# Antibody Fv design review: a Rhizobium/Agrobacterium tail protein

The target is a tail protein from the Rhizobium/Agrobacterium group: MTETVTVALAKPVTNGETTITELTFREPTVGDLIIGDQMNGQLSKMTAILASISDTPLPAFKKIGAKDFSKIVTATAGLLGNEKKKDTTGG

The starting Fv, numbered sequentially along each chain, is: VH: QVQLVQSGAEVKKPGASVKVSCKASGYSYVDNEISWVRQAPGQGLEWMGWINLNNGATSYNQKLQGRVTMTTDTSTSTAYMELRSLRSDDTAVYYCARAAFSAGLGIAYWGQGTLVTVSS VL: DIVMTQSPDSLAVSLGERATINCKSSQSLLDEDLNIPLLTWYQQKPGQPPKLLIYWAEFRASGVPDRFSGSGSGTDFTLTISSLQAEDVAVYYCQSDLNDKYTFGQGTKLEIK

Folding the sequences together gives this model.
């Protein structure tokens, strides 16, 4: 069973014809982390990783407002930023 | 769970160099920058630079560029800060510190500090 | 180069009263791609490393009491302590995260009157 975190958006965003009202974040893979490493700067890296692990296109993910984004970074902390003794992933 | 443990206090003469170590535990590829921040007695915080523990990339405070070098040893999860050509006004507590995604990349974790005293 | 200027340099406030600390940057701190102000507040008590209070101008870090609030955008930012407690005696710093460089303000010393 894969750990996931779901965050409801106070302000839904659009991805083409689709309206996104919530996002589900999974544990990152090495592929997700590599996507982040292609970005310039830590904020862009964070954004790209979060978009990837929610299976959301980056342009749509960037429409998320700051309040919802703050909820996301807080809610996903356990998936991303607190592991010890792992060699290749942050989860 | 994240811990930053720094090397001990140092006393140096003007013109010498100092190298402070910072061992990081709670490894994470996403929270992979170590910043160095110093504070002279009774003074404010001065950011010196950061180093990326994964790829060794650095960014330095312009005022210190040319005197500071930051390096890593990934096998021991240790960052190093070397400050050269020391002057008496380099006397300060030197902190290593780590930003966190969960804090909007604010610096959430700080080492205990290393006092470097430069006396003539 | 960003210059971060805090005001006042020190203030004394009675217990239970409001404390207000201002921070001004020489450039806009707004990340135009994400529309997020890259401004962080820290608290530092004597003999301790700084403690993160507020990120992105307005969001409290985990464990920070709700009497601490932040506001502002662009170049002008404010930290407010709504009802001062004795344990809030500290030096407060604002910090910019623009262009992958951190820049601290000079600090504001807060004392009990």
């Amino acid at each position: 069973m894969t750990e996931t975190v779901t965050v409801a958006l106070a302000k839904p965003v659009t991805n083409g014809e689709t309206t996104i009202t919530e996002l589900t974040f999974r544990e990152p893979t090495v592929g997700d982390l590599i996507i982040g490493d292609q970005m310039n700067g830590q904020l862009s890296k964070m954004t790209a990783i979060l978009a990837s692990i929610s299976d959301t296109p980056l342009p749509a993910f960037k429409k998320i407002g700051a309040k919802d984004f703050s909820k996301i970074v807080t809610a996903t902390a356990g998936l991303l930023g607190n592991e010890k003794k792992k060699d290749t992933t942050g989860g | 769970q994240v811990q930053l443990v720094q090397s001990g206090a140092e006393v140096k003469k003007p013109g010498a160099s100092v190298k402070v170590s910072c061992k990081a535990s709670g490894y994470s590829y996403v929270d992979n920058e170590i910043s160095w921040v110093r504070q002279a007695p009774g003074q404010g915080l001065e950011w010196m630079g950061w180093i990326n523990l994964n790829n060794g990339a650095t960014s330095y405070n312009q005022k210190l560029q040319g005197r500071v070098t930051m390096t890593t040893d990934t096998s021991t999860s240790t960052a190093y800060m070397e400050l050269r050509s020391l002057r008496s006004d380099d006397t300060a507590v030197y902190y290593c510190a780590r930003a966190a995604f969960s804090a909007g990349l604010g610096i959430a974790y700080w080492g205990q500090g290393t006092l470097v005293t430069v006396s003539s | 180069d960003i210059v971060m200027t805090q005001s006042p340099d020190s203030l004394a406030v009675s217990l239970g009263e409001r404390a207000t600390i201002n921070c001004k940057s020489s450039q806009s701190l707004l990340d135009e791609d994400l529309n997020i102000p890259l401004l962080t507040w820290y608290q530092q008590k004597p003999g301790q490393p700084p403690k993160l209070l507020i990120y992105w101008a307005e969001f409290r870090a985990s464990g920070v009491p709700d009497r601490f609030s932040g506001s502002g955008s662009g170049t002008d930012f404010t930290l407010t302590i709504s009802s001062l407690q004795a344990e809030d005696v500290a030096v407060y710093y604002c910090q910019s995260d623009l262009n992958d460089k951190y820049t601290f303000g000079q600090g504001t010393k807060l004392e009990i009157k």

All structures and binding changes are computed predictions, not laboratory measurements.

## CDR-H1, CDR-H3 and the VL contacts

Step 1 changes VH serine 28 to aspartate. The serine only grazes target Leu80, Gly81 and Glu83. If this substitution were made, binding would probably be about the same, so the starting design remains the running best. The aspartate is equally peripheral. VH Tyr27 loses its backbone hydrogen bond with target Glu83, perhaps offset by extra packing from VH Phe101.

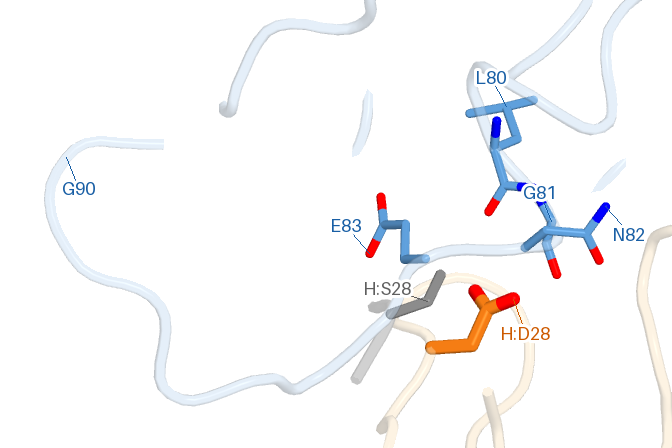
VH serine 28 to aspartate, with the old side chain gray, the new one orange and target residues, including Leu80 to Glu83, blue. The close-ups each come from a single predicted structure, whose polar contacts are dashed; the text counts only contacts that most of the models share.

Step 2 changes VH valine 30 to glutamate and VH phenylalanine 101 to lysine. Both original residues rest against target Leu80, and the ring also meets Met46 and Ile49. The pair is predicted to strongly disfavor binding. No reliable pose emerges, so new contacts cannot be assigned. Placing two charges against a hydrophobic patch is the likely cost.

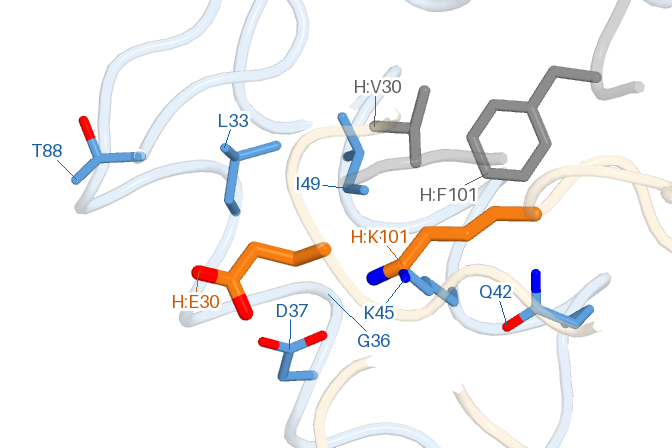
VH valine 30 to glutamate and phenylalanine 101 to lysine, overlaid on the earlier pose, with target Leu33, Lys45 and Ile49.

Step 3 changes VL leucine 34, which lies against target Leu43 and Lys62, to valine. When this is modeled, the complex is essentially unaffected, and the leucine stays. Valine keeps Leu43 but no longer reaches Lys62, suggesting that this bit of packing matters little.

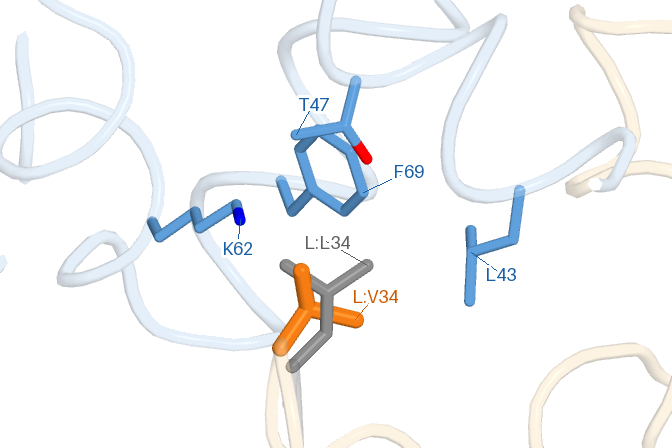
VL leucine 34 to valine, with target Leu43, Thr47, Lys62 and Phe69.

Step 4 changes VH tyrosine 27 to aspartate and VL aspartate 33 to asparagine. The tyrosine shares a backbone hydrogen bond with target Glu83, and VL Asp33 forms a salt bridge with target Lys62. The predicted call is weaker binding than the running best. VH Asp27 only brushes target Gly81 and Lys84, while the asparagine touches Lys62 without pairing charges. The lost salt bridge is a plausible cause, though either substitution could contribute.

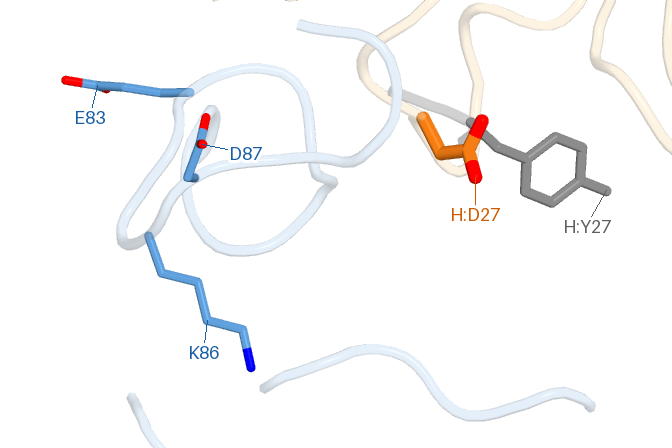
VH tyrosine 27 to aspartate, with target Glu83, Lys86 and Asp87.

Step 5 changes VL aspartate 33, the partner of target Lys62, to threonine, and VL tyrosine 55, a framework residue hydrogen-bonded to target Ser70, to serine. Predicted binding deteriorates versus the running best. Threonine touches Lys62 but cannot form a salt bridge, and the short serine makes no lasting contact. Losing one or both polar interactions probably explains the decline.

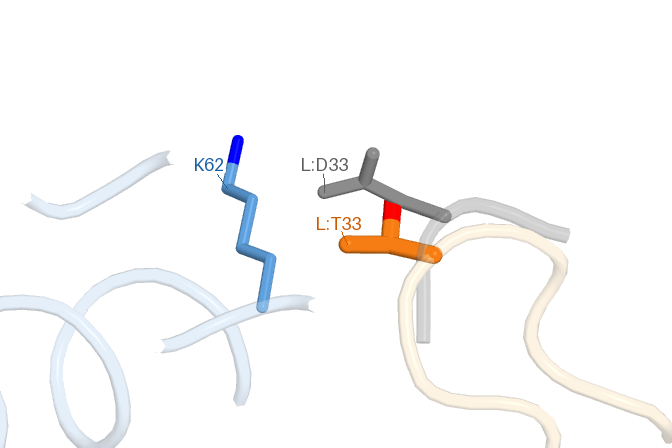
VL aspartate 33 to threonine, with target Lys62.

Step 6 changes VH serine 102, which sits against target Ala77, to arginine. If this substitution were made, binding would probably be severely compromised. The arginine leaves Ala77 and only skims target Gln42 and Met46, while VH Leu105 trades target Gln42 for Val73. The site seems unable to accommodate a long, charged side chain, so CDR-H3 sits differently.

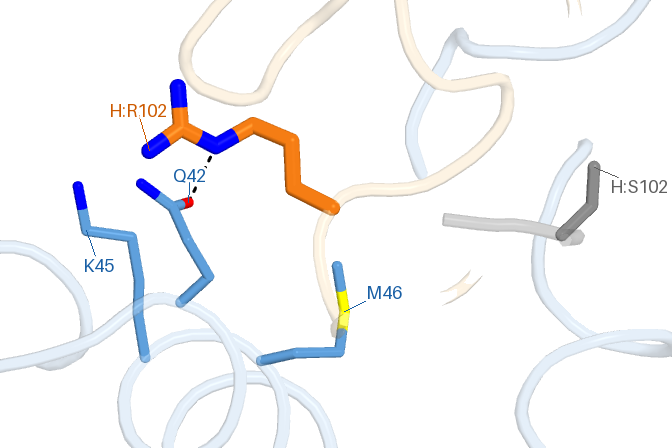
VH serine 102 to arginine, with the old binder overlaid on the new pose beside target Gln42, Lys45 and Met46.

Step 7 changes VH serine 28 to phenylalanine, VH tyrosine 29 to phenylalanine and VL aspartate 31 to tyrosine. The serine is peripheral, VH Tyr29 touches target Leu33 and hydrogen-bonds with Lys45, and the aspartate meets target Leu43. Together the substitutions are predicted to disfavor binding. The new rings add contacts with target Gly81, Pro28, Leu80 and Ser44, but the Lys45 bond disappears and VH Leu105 leaves target Gln42 and Leu43. The added bulk may displace more useful contacts than it creates.

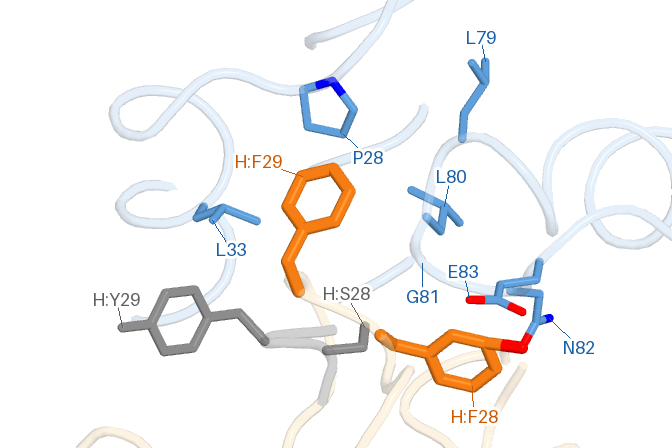
VH serine 28 and tyrosine 29 each to phenylalanine, with target Pro28, Leu33, Leu80 and Gly81.

## CDR-H3 and the target helix around Ala77

Step 8 changes VH alanine 100 to serine and VH serine 102 to alanine. The original alanine has no stable target contact, and the original serine rests on target Ala77. When the pair is modeled, the complex is stabilized, and this design becomes the running best. VH Ser100 hydrogen-bonds to target Glu83, VH Ala102 sits lightly beside the helix, and VH Val30 and Phe101 gain packing. The new bond and a better seated loop probably help, but neither substitution can be credited alone.

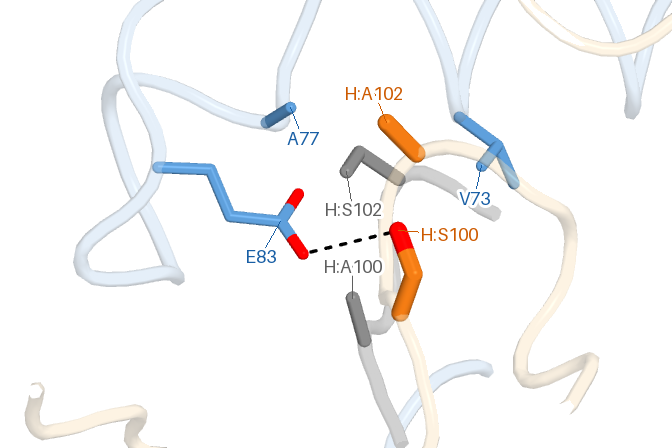
VH alanine 100 to serine and serine 102 to alanine, with target Val73, Ala77 and Glu83.

Step 9 changes VH phenylalanine 101 to isoleucine. In the running best, the ring contacts target Met46, Leu50, Val73, Thr76, Ala77 and Leu80. The predicted call is improved binding, and the substitution is carried forward. Isoleucine keeps only Ala77 and Leu80 but adds a backbone hydrogen bond with target Glu83, while VH Tyr27 engages target Gly81 and Asn82. A smaller hydrophobic residue may let this target loop settle against VH.

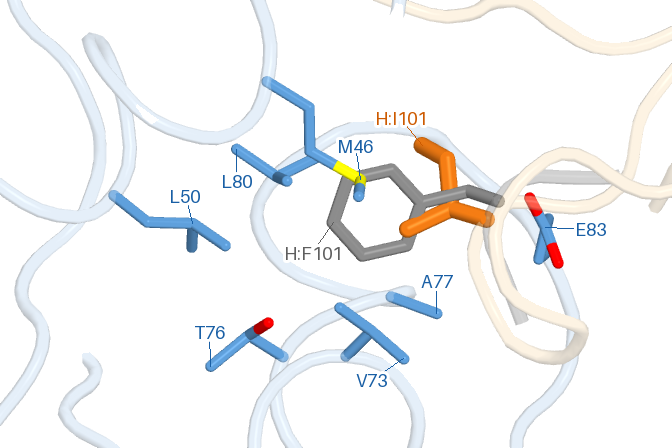
VH phenylalanine 101 to isoleucine, with target Met46, Ala77, Leu80 and Glu83.

## The target loop from Gly81 to Lys84 and nearby helices

Step 10 changes VH tyrosine 29 to leucine and VH leucine 105 to isoleucine. The tyrosine lies against target Pro28, Leu33 and Leu80 and hydrogen-bonds with Lys45 and Leu80, while VH Leu105 covers target Gln42, Leu43 and Met46. Predicted binding deteriorates sharply versus the running best. VH Leu29 loses both bonds, and VH Ile105 gives up Gln42 and Leu43 for target Val73. Both replacements are hydrophobic, so shape and hydrogen bonding are the likely problems.

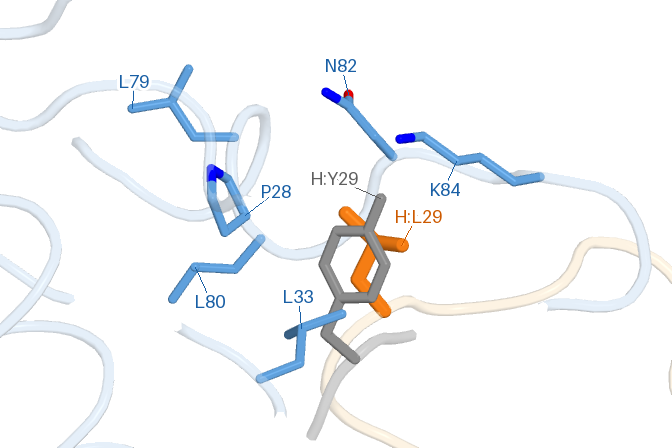
VH tyrosine 29 to leucine, with target Pro28, Leu33, Leu80 and Lys84.

Step 11 changes VH isoleucine 101 to valine, VH glycine 104 to serine and VL phenylalanine 59 to alanine. On the target, the isoleucine engages Ala77, Leu80 and Glu83, the glycine grazes Val73, and the phenylalanine covers Ala66, Lys67 and Ser70. If these substitutions were made, binding would probably be greatly compromised. Valine keeps the packing but loses the Glu83 bond, serine adds no contact, and alanine falls short of the target. VH Tyr27 also loosens from the target loop, so losses on both chains may add up.

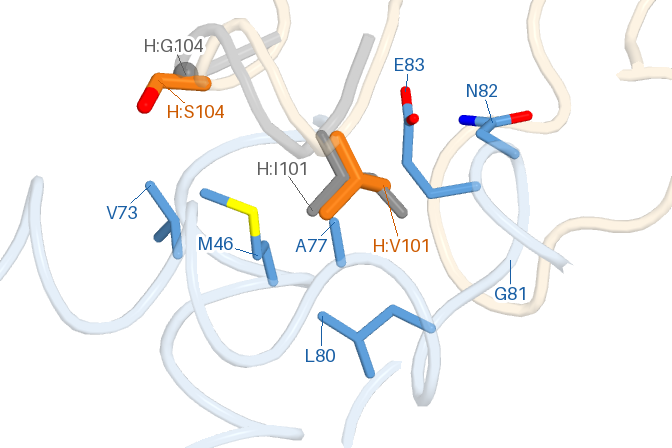
VH isoleucine 101 to valine and glycine 104 to serine, with target Val73, Ala77, Leu80 and Glu83.

Step 12 changes VH tyrosine 27 to phenylalanine. The tyrosine lies along target Gly81 and Asn82 and makes two hydrogen bonds with the latter. The substitution has a roughly neutral influence on predicted binding and is not kept. Phenylalanine retains only the bond between the backbones, suggesting that the hydroxyl is dispensable.

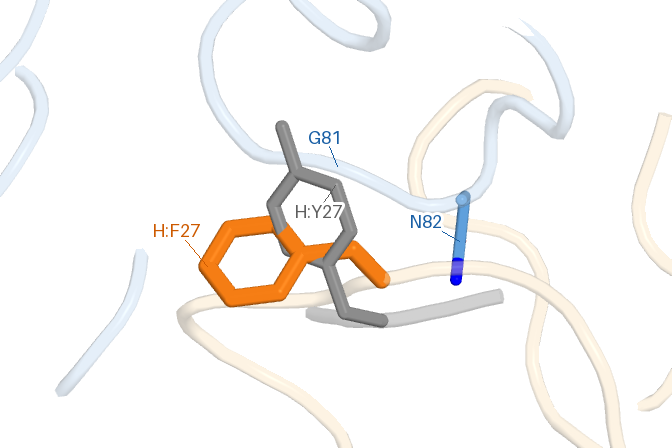
VH tyrosine 27 to phenylalanine, with target Gly81 and Asn82.

Step 13 changes VH isoleucine 101 to serine and VL aspartate 100 to serine. The isoleucine engages target Ala77, Leu80 and Glu83, whereas the aspartate only brushes target Gly41 and Gln42. When the pair is modeled, the complex is strongly destabilized. VH Ser101 exchanges those partners for target Met46 and Asn82, while VL Ser100 stays marginal. Lost hydrophobic packing at VH position 101 is the likelier cause, although it is not tested alone.

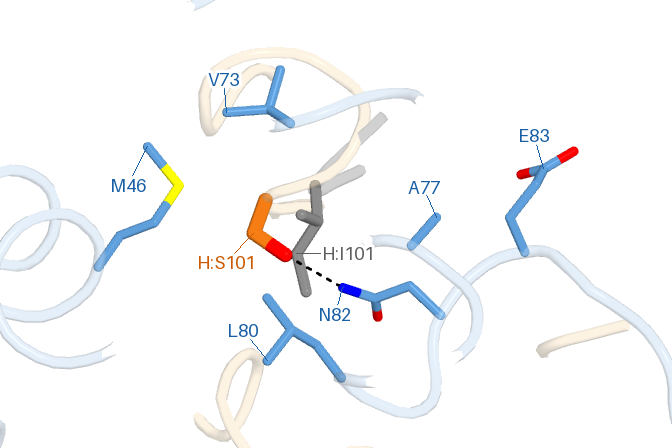
VH isoleucine 101 to serine, with target Met46, Ala77, Leu80 and Asn82.

Step 14 changes VH serine 28 to phenylalanine and VH tyrosine 109 to leucine. The serine skims target Leu80 and Gly81, and the tyrosine both rests against and hydrogen-bonds to target Glu83. The predicted call is weaker binding than the running best. Phenylalanine hardly engages the target, leucine loses Glu83, and VH Tyr27 loses its bonds with target Asn82. A looser hold on this loop probably accounts for the result.

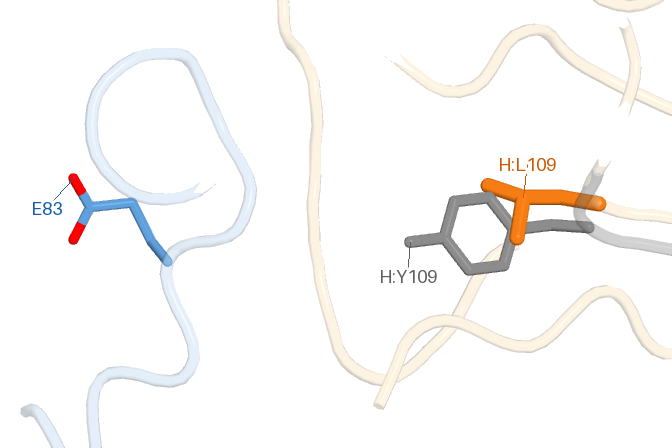
VH tyrosine 109 to leucine, with target Glu83.

## Around target Gln42

Step 15 changes VH aspartate 31 to serine, VH alanine 99 to leucine and VL aspartate 97 to serine. Only VH Asp31 has a stable target contact, touching and hydrogen-bonding to Gln42. Predicted binding improves over the running best, and all three are kept. Neither serine holds a contact, and the leucine merely grazes Gln42. However, VH Glu33 now meets Gln42, and VL Asp100 bonds to its backbone and touches target Gly41. The benefit may be indirect, since the substituted residues' own contacts do not explain it.

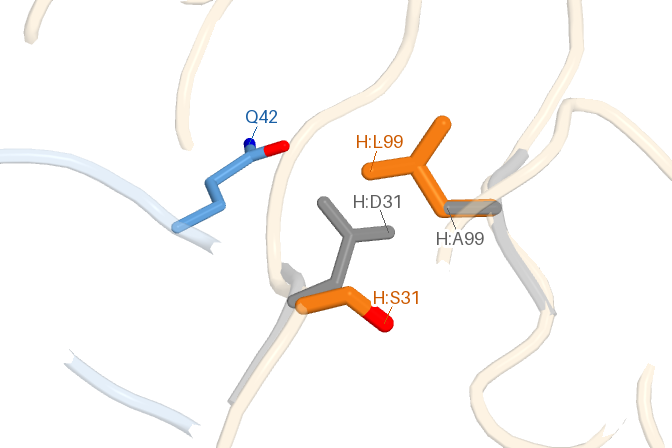
VH aspartate 31 to serine and alanine 99 to leucine, with target Gln42.

## The whole interface

The best design overall combines steps 8, 9 and 15: VH: QVQLVQSGAEVKKPGASVKVSCKASGYSYVSNEISWVRQAPGQGLEWMGWINLNNGATSYNQKLQGRVTMTTDTSTSTAYMELRSLRSDDTAVYYCARLSIAAGLGIAYWGQGTLVTVSS VL: DIVMTQSPDSLAVSLGERATINCKSSQSLLDEDLNIPLLTWYQQKPGQPPKLLIYWAEFRASGVPDRFSGSGSGTDFTLTISSLQAEDVAVYYCQSSLNDKYTFGQGTKLEIK

It is predicted to bind far better than the starting design, and its interface is modeled with confidence.

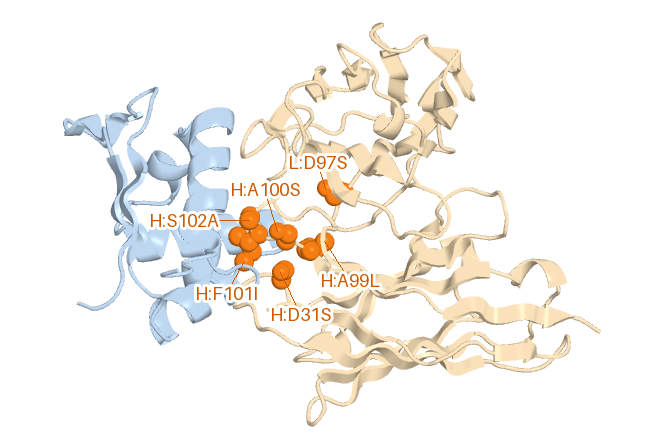
The final complex, with the target pale blue, the binder pale orange and side chains that differ from the start as orange spheres.

The predictions favor a hydrophobic center bordered by hydrogen bonds. At VH position 101, facing target Ala77 and Leu80, isoleucine does better than phenylalanine, and VH Tyr29, Val30 and Leu105 extend the packing across target Leu33, Leu43 and Met46. VH position 102 appears to need a small side chain. The hydroxyl-bearing VH Ser100 and Tyr109 hold target Glu83, while either tyrosine or phenylalanine serves at VH position 27.

On VL, the favored designs keep acidic Asp33 against target Lys62 and the aromatic Tyr55, Trp56 and Phe59 around target Ser70. VL Asp100 and Tyr102 hydrogen-bond to target Gln42, and VL position 34 accepts leucine or valine.

The clearest thing to avoid is arginine at VH position 102. With less certainty, because these substitutions come in combinations, the predictions also discourage charge at VH positions 30 and 101, anything smaller than isoleucine at VH position 101, a bulky ring at VH position 28, and removing the VL salt bridge or the contacting aromatic rings.